Biochemist: The target is the ferrous iron transporter FeoA-like domain-containing protein from Acidihalobacter: MSAGAARETRDSSGSSEGEFPLMLAVVGERVRVVACNGGEAMVKRLAAMGLGLGSELQLVQREGAAGAVVMQGASRMAIGLGLLHRIRVEKV

The starting binder is a nanobody, numbered sequentially along its chain: EVQLVESGGGLVQAGGSLRLSCVASGITLEGLVLAWYRQPPGNERDWVATIGGERIAYADSVKGRFTVSRDNAKNTLYLQMNSLEPEDTATYYCWDANNNIWGQGTLVTVSS

Where do they meet?

Structural biologist: On a target loop bearing Phe20, Pro21, Met23 and Leu24, and a helix bearing His85. The binder's Val33, Thr50, Trp95 and Ala97 gather around that histidine, its framework Trp47 rests on Met23, its Arg55 lies along the loop, and its Asn98 reaches target Asn37. All structures and binding changes discussed here are computed, not measured.

Biochemist: In the first trial, how's binding affected by the binder swap Arg55Tyr?

Structural biologist: Negatively, the prediction says. Arg55, in CDR2, packs against target Phe20 and Leu24, hydrogen-bonds to the Leu24 backbone and forms a salt bridge with target Glu29. Tyrosine cannot supply that charge, and the variant has no reliable pose.

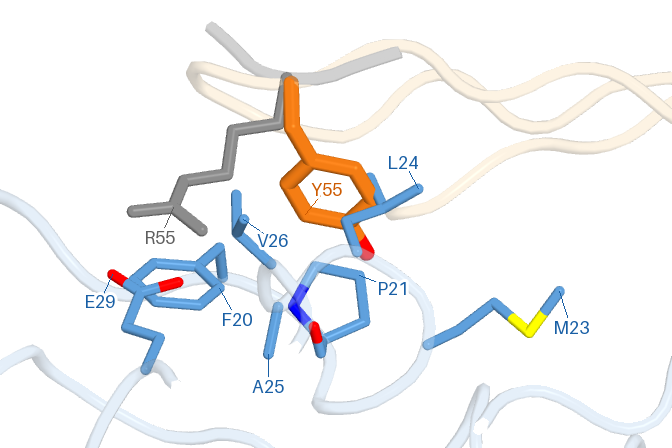
Arg55Tyr laid onto the earlier pose, with the old side chain gray, the new one orange and target residues, including Phe20, Leu24 and Glu29, blue. Dashes in these pictures mark polar contacts in a single prediction; the text goes by what most predictions agree on, which may be fewer bonds.

Biochemist: Would one expect Arg55Asp/Asn98Tyr to bind less well than the baseline, our best design so far?

Structural biologist: Yes, far weaker binding is predicted, with no dependable pose. Aspartate would bring a like charge toward target Glu29, while tyrosine in CDR3 could disturb the hydrogen bond to target Asn37. Either could contribute.

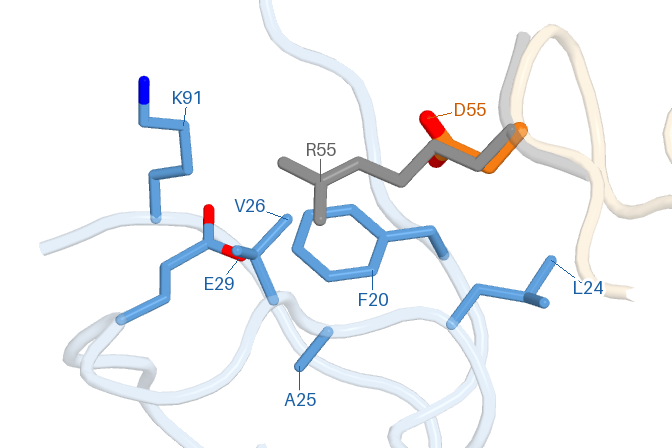
Arg55Asp laid onto the earlier pose, near target Leu24, Glu29 and Lys91.

Biochemist: What does Ile51Met/Arg55Lys/Ile56Leu/Ala97Gly do to the strength of the complex?

Structural biologist: It is predicted to weaken it greatly, leaving the pose uncertain. Both CDR2 isoleucines only graze target Leu24. Lysine keeps arginine's charge but has less reach, and glycine removes the methyl group resting on target His85. Conservative swaps may add up, though I can't apportion the loss.

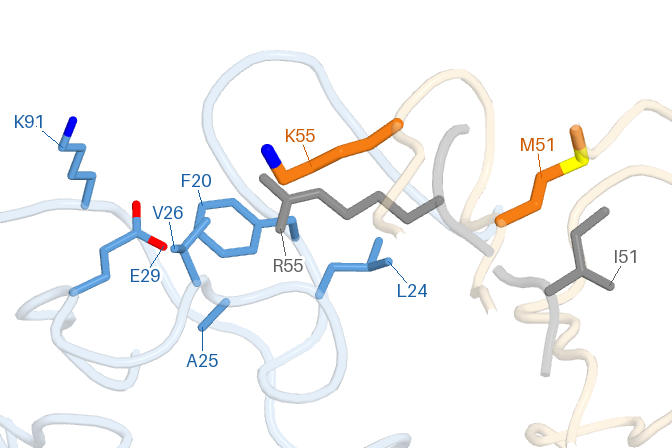
Arg55Lys and Ile51Met with target Phe20, Leu24 and Glu29.

Biochemist: Does Arg55Ile enhance binding?

Structural biologist: No, it sharply reduces predicted binding, and no trustworthy pose emerges. Isoleucine might seem suited to target Phe20 and Leu24, but its short, nonpolar side chain can replace neither arginine's hydrogen bond nor its salt bridge.

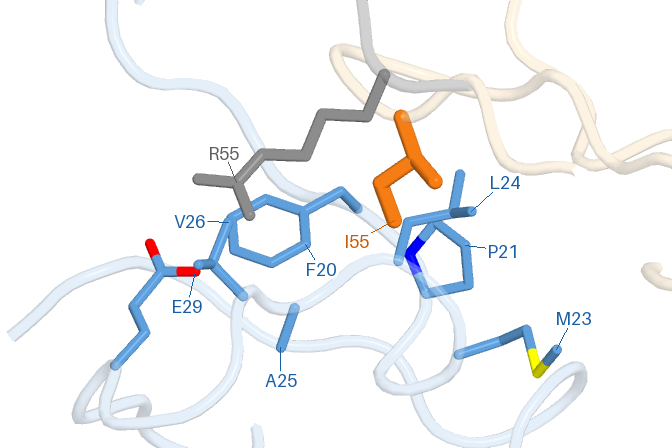
Arg55Ile laid onto the earlier pose, beside target Phe20, Leu24 and Glu29.

Biochemist: Is Gly31Ala/Arg55His a gain or a loss, in your view?

Structural biologist: Seemingly a large loss, as modelled, with no settled pose. Gly31, in CDR1, only brushes target Arg88. Histidine is shorter than arginine and mostly neutral, so probably pairs poorly with target Glu29, but its effect isn't isolated.

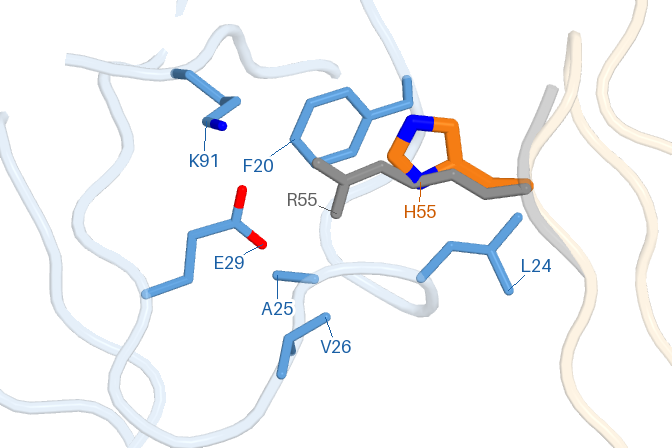
Arg55His laid onto the earlier pose, near target Phe20, Leu24 and Glu29.

Biochemist: How's binding affected by Arg55Gly?

Structural biologist: Very negatively, by prediction, and the binder can't be placed with confidence. Glycine leaves no side chain to cover target Phe20 and Leu24 or reach Glu29, and it may also loosen CDR2.

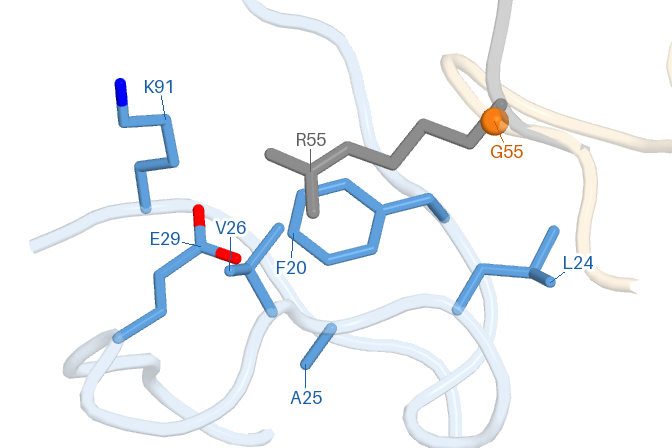
Arg55Gly laid onto the earlier pose, with target Phe20, Leu24 and Glu29.

Biochemist: Would one expect Thr50Leu to bind less well than the baseline?

Structural biologist: Yes, much weaker binding is expected, without a reliable pose. Thr50, in CDR2, fits against target Leu24 and His85 and hydrogen-bonds to the histidine. Leucine lacks the hydroxyl and may be too bulky there.

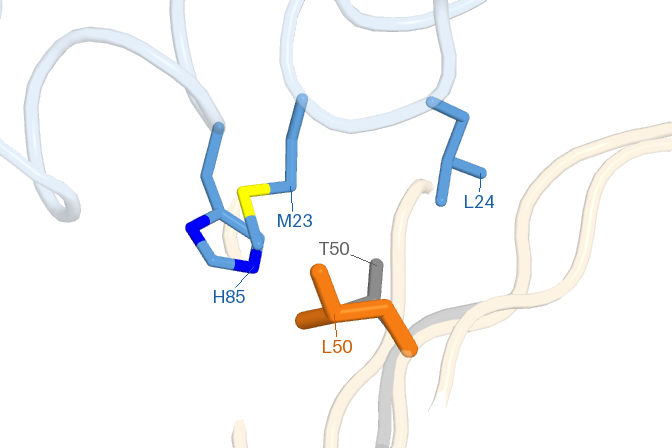
Thr50Leu laid onto the earlier pose, beside target Met23, Leu24 and His85.

Biochemist: What does Ala35Thr/Asn98Ala do to the strength of the complex?

Structural biologist: Weakens it, in the model. Ala98 loses asparagine's hydrogen bond and packing with target Asn37. Yet Thr35, in CDR1, hydrogen-bonds to target His85, which alanine scarcely reached, and binder Trp47 gains contact with target Leu81. These mixed changes don't clearly explain the loss.

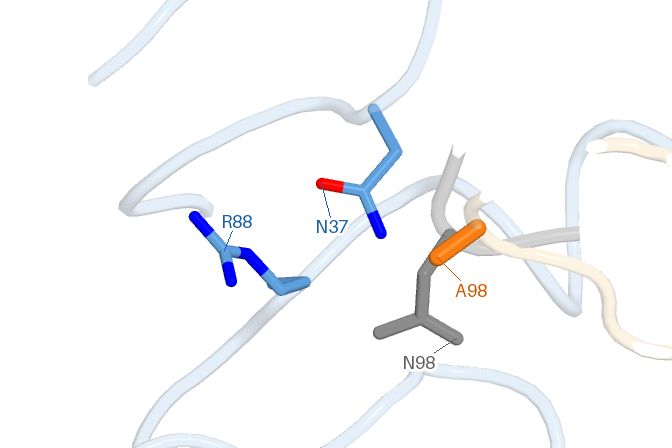
Asn98Ala with target Asn37 and Arg88.

Biochemist: Does Asn98Ser enhance binding?

Structural biologist: No, predicted binding is essentially unaltered, so the starting design remains the baseline. Serine also gives up the hydrogen bond to target Asn37, keeping only a glancing contact. That bond therefore looks dispensable here, which casts some suspicion on Ala35Thr in the previous trial.

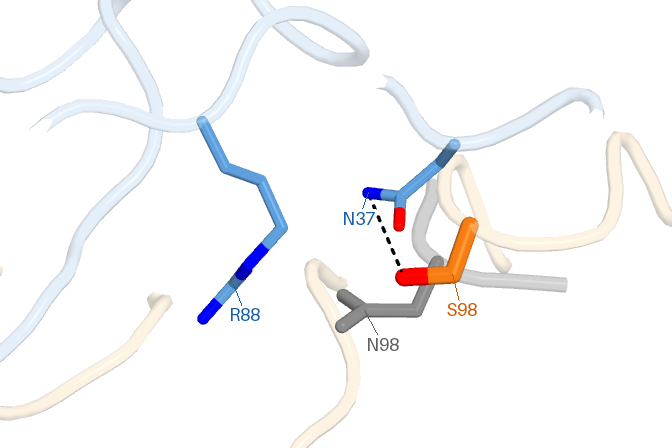
Asn98Ser with target Asn37 and Arg88.

Biochemist: Is Arg55Lys alone a gain or a loss?

Structural biologist: A predicted loss. Lysine still lies against target Phe20 and Leu24, but both the backbone hydrogen bond and the salt bridge to Glu29 disappear. Positive charge alone seems insufficient; arginine's longer reach and branched guanidinium group probably let it serve both partners.

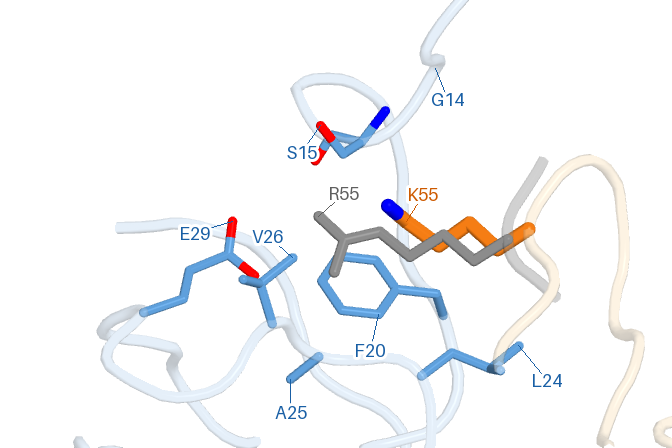
Arg55Lys with target Phe20, Leu24 and Glu29.

Biochemist: How's binding affected by Gly52Phe?

Structural biologist: Positively, the prediction says, and this becomes the baseline. Gly52, in CDR2, hardly meets target Phe20, Pro21 and Leu24. The new ring packs against target Phe20, Pro21 and Arg88, plausibly burying surface that glycine left uncovered. The pose also shifts: binder Trp47 gains target Leu81, while binder Asn98 now only skims target Asn37 and Arg88.

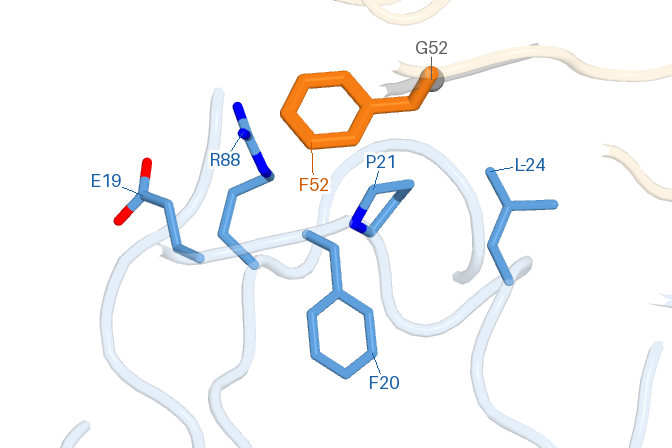
Gly52Phe, with the old binder laid onto the new pose, near target Phe20, Pro21 and Arg88.

Biochemist: Would one expect Val33Ala/Glu54Arg/Ala57Asn/Tyr58His to bind less well than that baseline?

Structural biologist: Yes, far weaker binding is predicted, and the pose is unresolved. Shrinking Val33 in CDR1 probably sacrifices packing against target Pro21. In CDR2, Ala57 only grazes target Leu24, and Glu54 and Tyr58 have no lasting target contact, though replacing them might alter the loop. No single swap can be blamed.

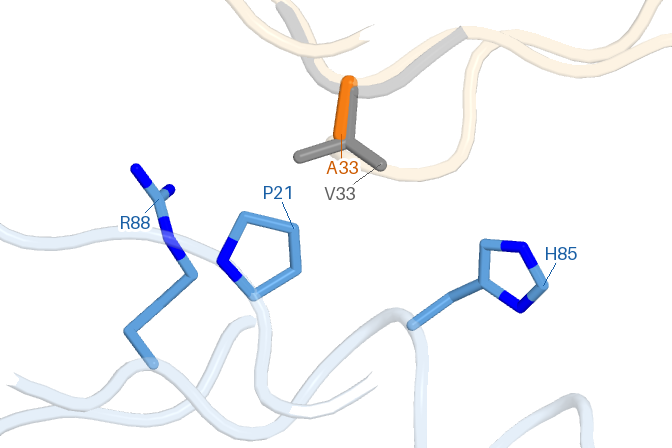
Val33Ala laid onto the earlier pose, near target Pro21, His85 and Arg88.

Biochemist: What does Thr50Ile/Tyr58Phe do to the strength of the complex?

Structural biologist: Weakens it severely, as computed, with no convincing pose. Thr50 now nestles among target Met23, Leu24 and His85, still hydrogen-bonding to the histidine. Isoleucine, like leucine earlier, adds bulk and removes the hydroxyl. That is the likelier cause, although Tyr58Phe, at a position without steady contact, isn't tested separately.

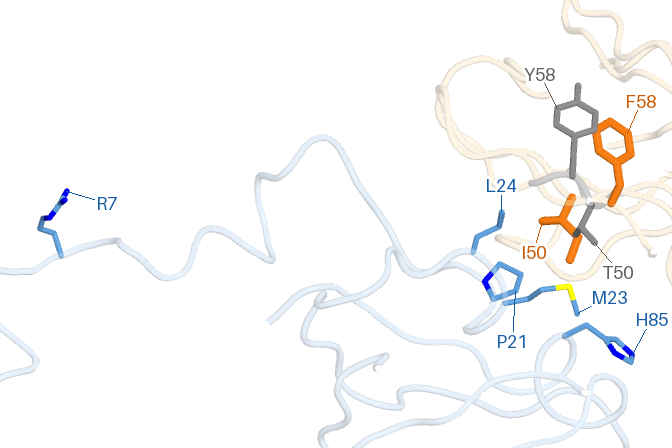
Thr50Ile and Tyr58Phe with target Met23, Leu24 and His85.

Biochemist: Does Glu54Lys/Asn98Asp enhance binding?

Structural biologist: Yes, it enhances predicted binding, and both swaps join Gly52Phe in the baseline. Where Asn98 made only faint contact, Asp98 hydrogen-bonds to target Asn37 and forms a salt bridge with target Arg88. That charge pairing is a plausible explanation. Lys54, like the glutamate, has no steady partner, but an indirect contribution remains possible.

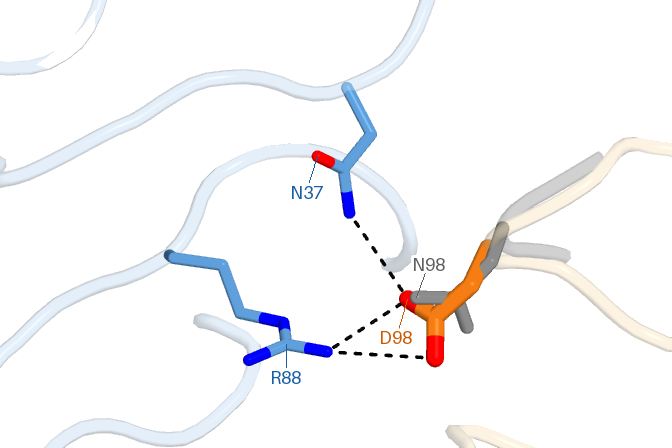
Asn98Asp with target Asn37 and Arg88.

Biochemist: Would you call Ala57Gln/Asn100Asp a gain or a loss?

Structural biologist: Seemingly neither; the prediction is a wash, and the baseline stays. Glancing contacts become closer ones: Gln57 packs against target Leu24 and Arg62, and Asp100, in CDR3, forms a salt bridge with target Arg86. The contacts don't explain the tie, though the cost of stripping water from polar groups could offset them.

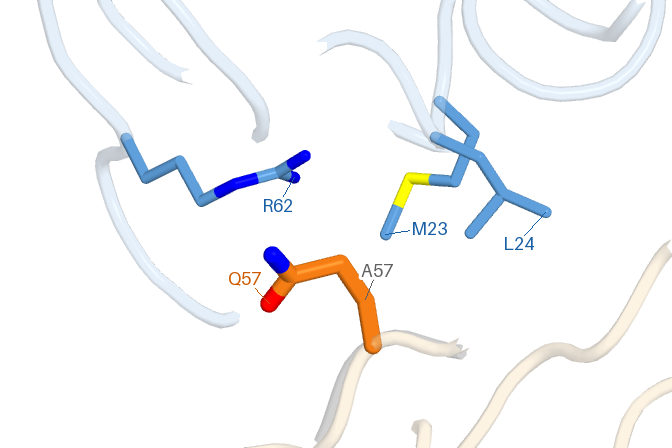
Ala57Gln with target Met23, Leu24 and Arg62.

Biochemist: How's binding affected by Gly31Asn/Ile56Ser/Ala57Gln/Asn100Asp?

Structural biologist: Positively, by prediction, and all four swaps are kept. Gln57 rests against target Arg62, which alanine scarcely reached, while Asp100 has no persistent contact this time. Asn31 only brushes target Arg88, and Ser56 target Leu24, as their predecessors did. Comparison with the previous trial suggests that Gly31Asn, Ile56Ser or both help in this combination, but the contacts don't show how.

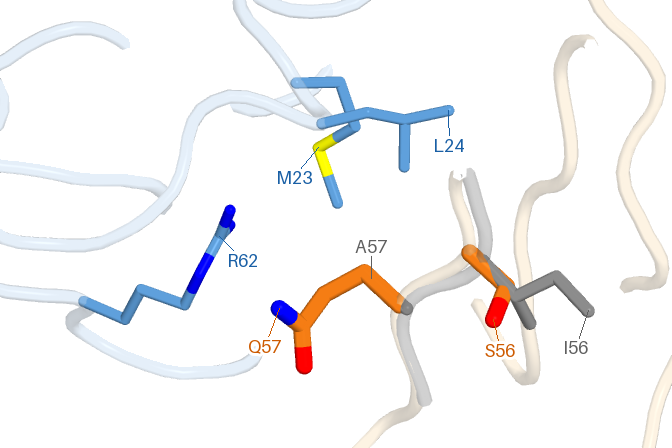
Ala57Gln and Ile56Ser with target Met23, Leu24 and Arg62.

Biochemist: Which design is best overall?

Structural biologist: That one, carrying Gly31Asn/Gly52Phe/Glu54Lys/Ile56Ser/Ala57Gln/Asn98Asp/Asn100Asp. It is predicted to bind far better than the start, with a confidently modelled interface. Its sequence is: EVQLVESGGGLVQAGGSLRLSCVASGITLENLVLAWYRQPPGNERDWVATIFGKRSQYADSVKGRFTVSRDNAKNTLYLQMNSLEPEDTATYYCWDADNDIWGQGTLVTVSS

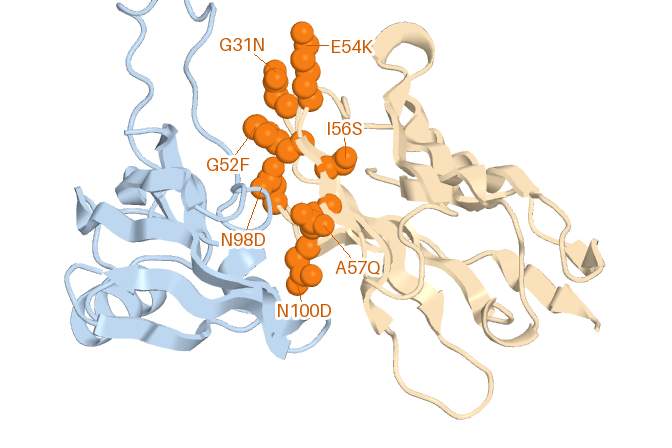
The whole final complex, with the target pale blue, the binder pale orange and side chains that differ from the start as orange spheres.

Biochemist: So what does this target want from a binder?

Structural biologist: The predictions favor an interface built around CDR2. Keep arginine at binder position 55, covering target Phe20 and Leu24 while engaging the Leu24 backbone and Glu29, even with the like charge of target Lys91 nearby. Keep the small, hydroxyl-bearing Thr50 against target His85, and place an aromatic ring, phenylalanine here, at 52 against target Phe20, Pro21 and Arg88.

Around these, the favored design keeps hydrophobic support from Val33 on target Pro21, Trp47 on target Met23 and Leu81, and Trp95 on target His85, though neither tryptophan is varied. Aspartate at 98 suits target Asn37 and Arg88, and glutamine at 57 fits against target Arg62, but neither is tested alone.

The predictions argue against replacing Arg55, even with lysine, and against larger nonpolar side chains at 50. They also caution against trusting every added hydrogen bond or salt bridge, since a new contact need not improve predicted binding.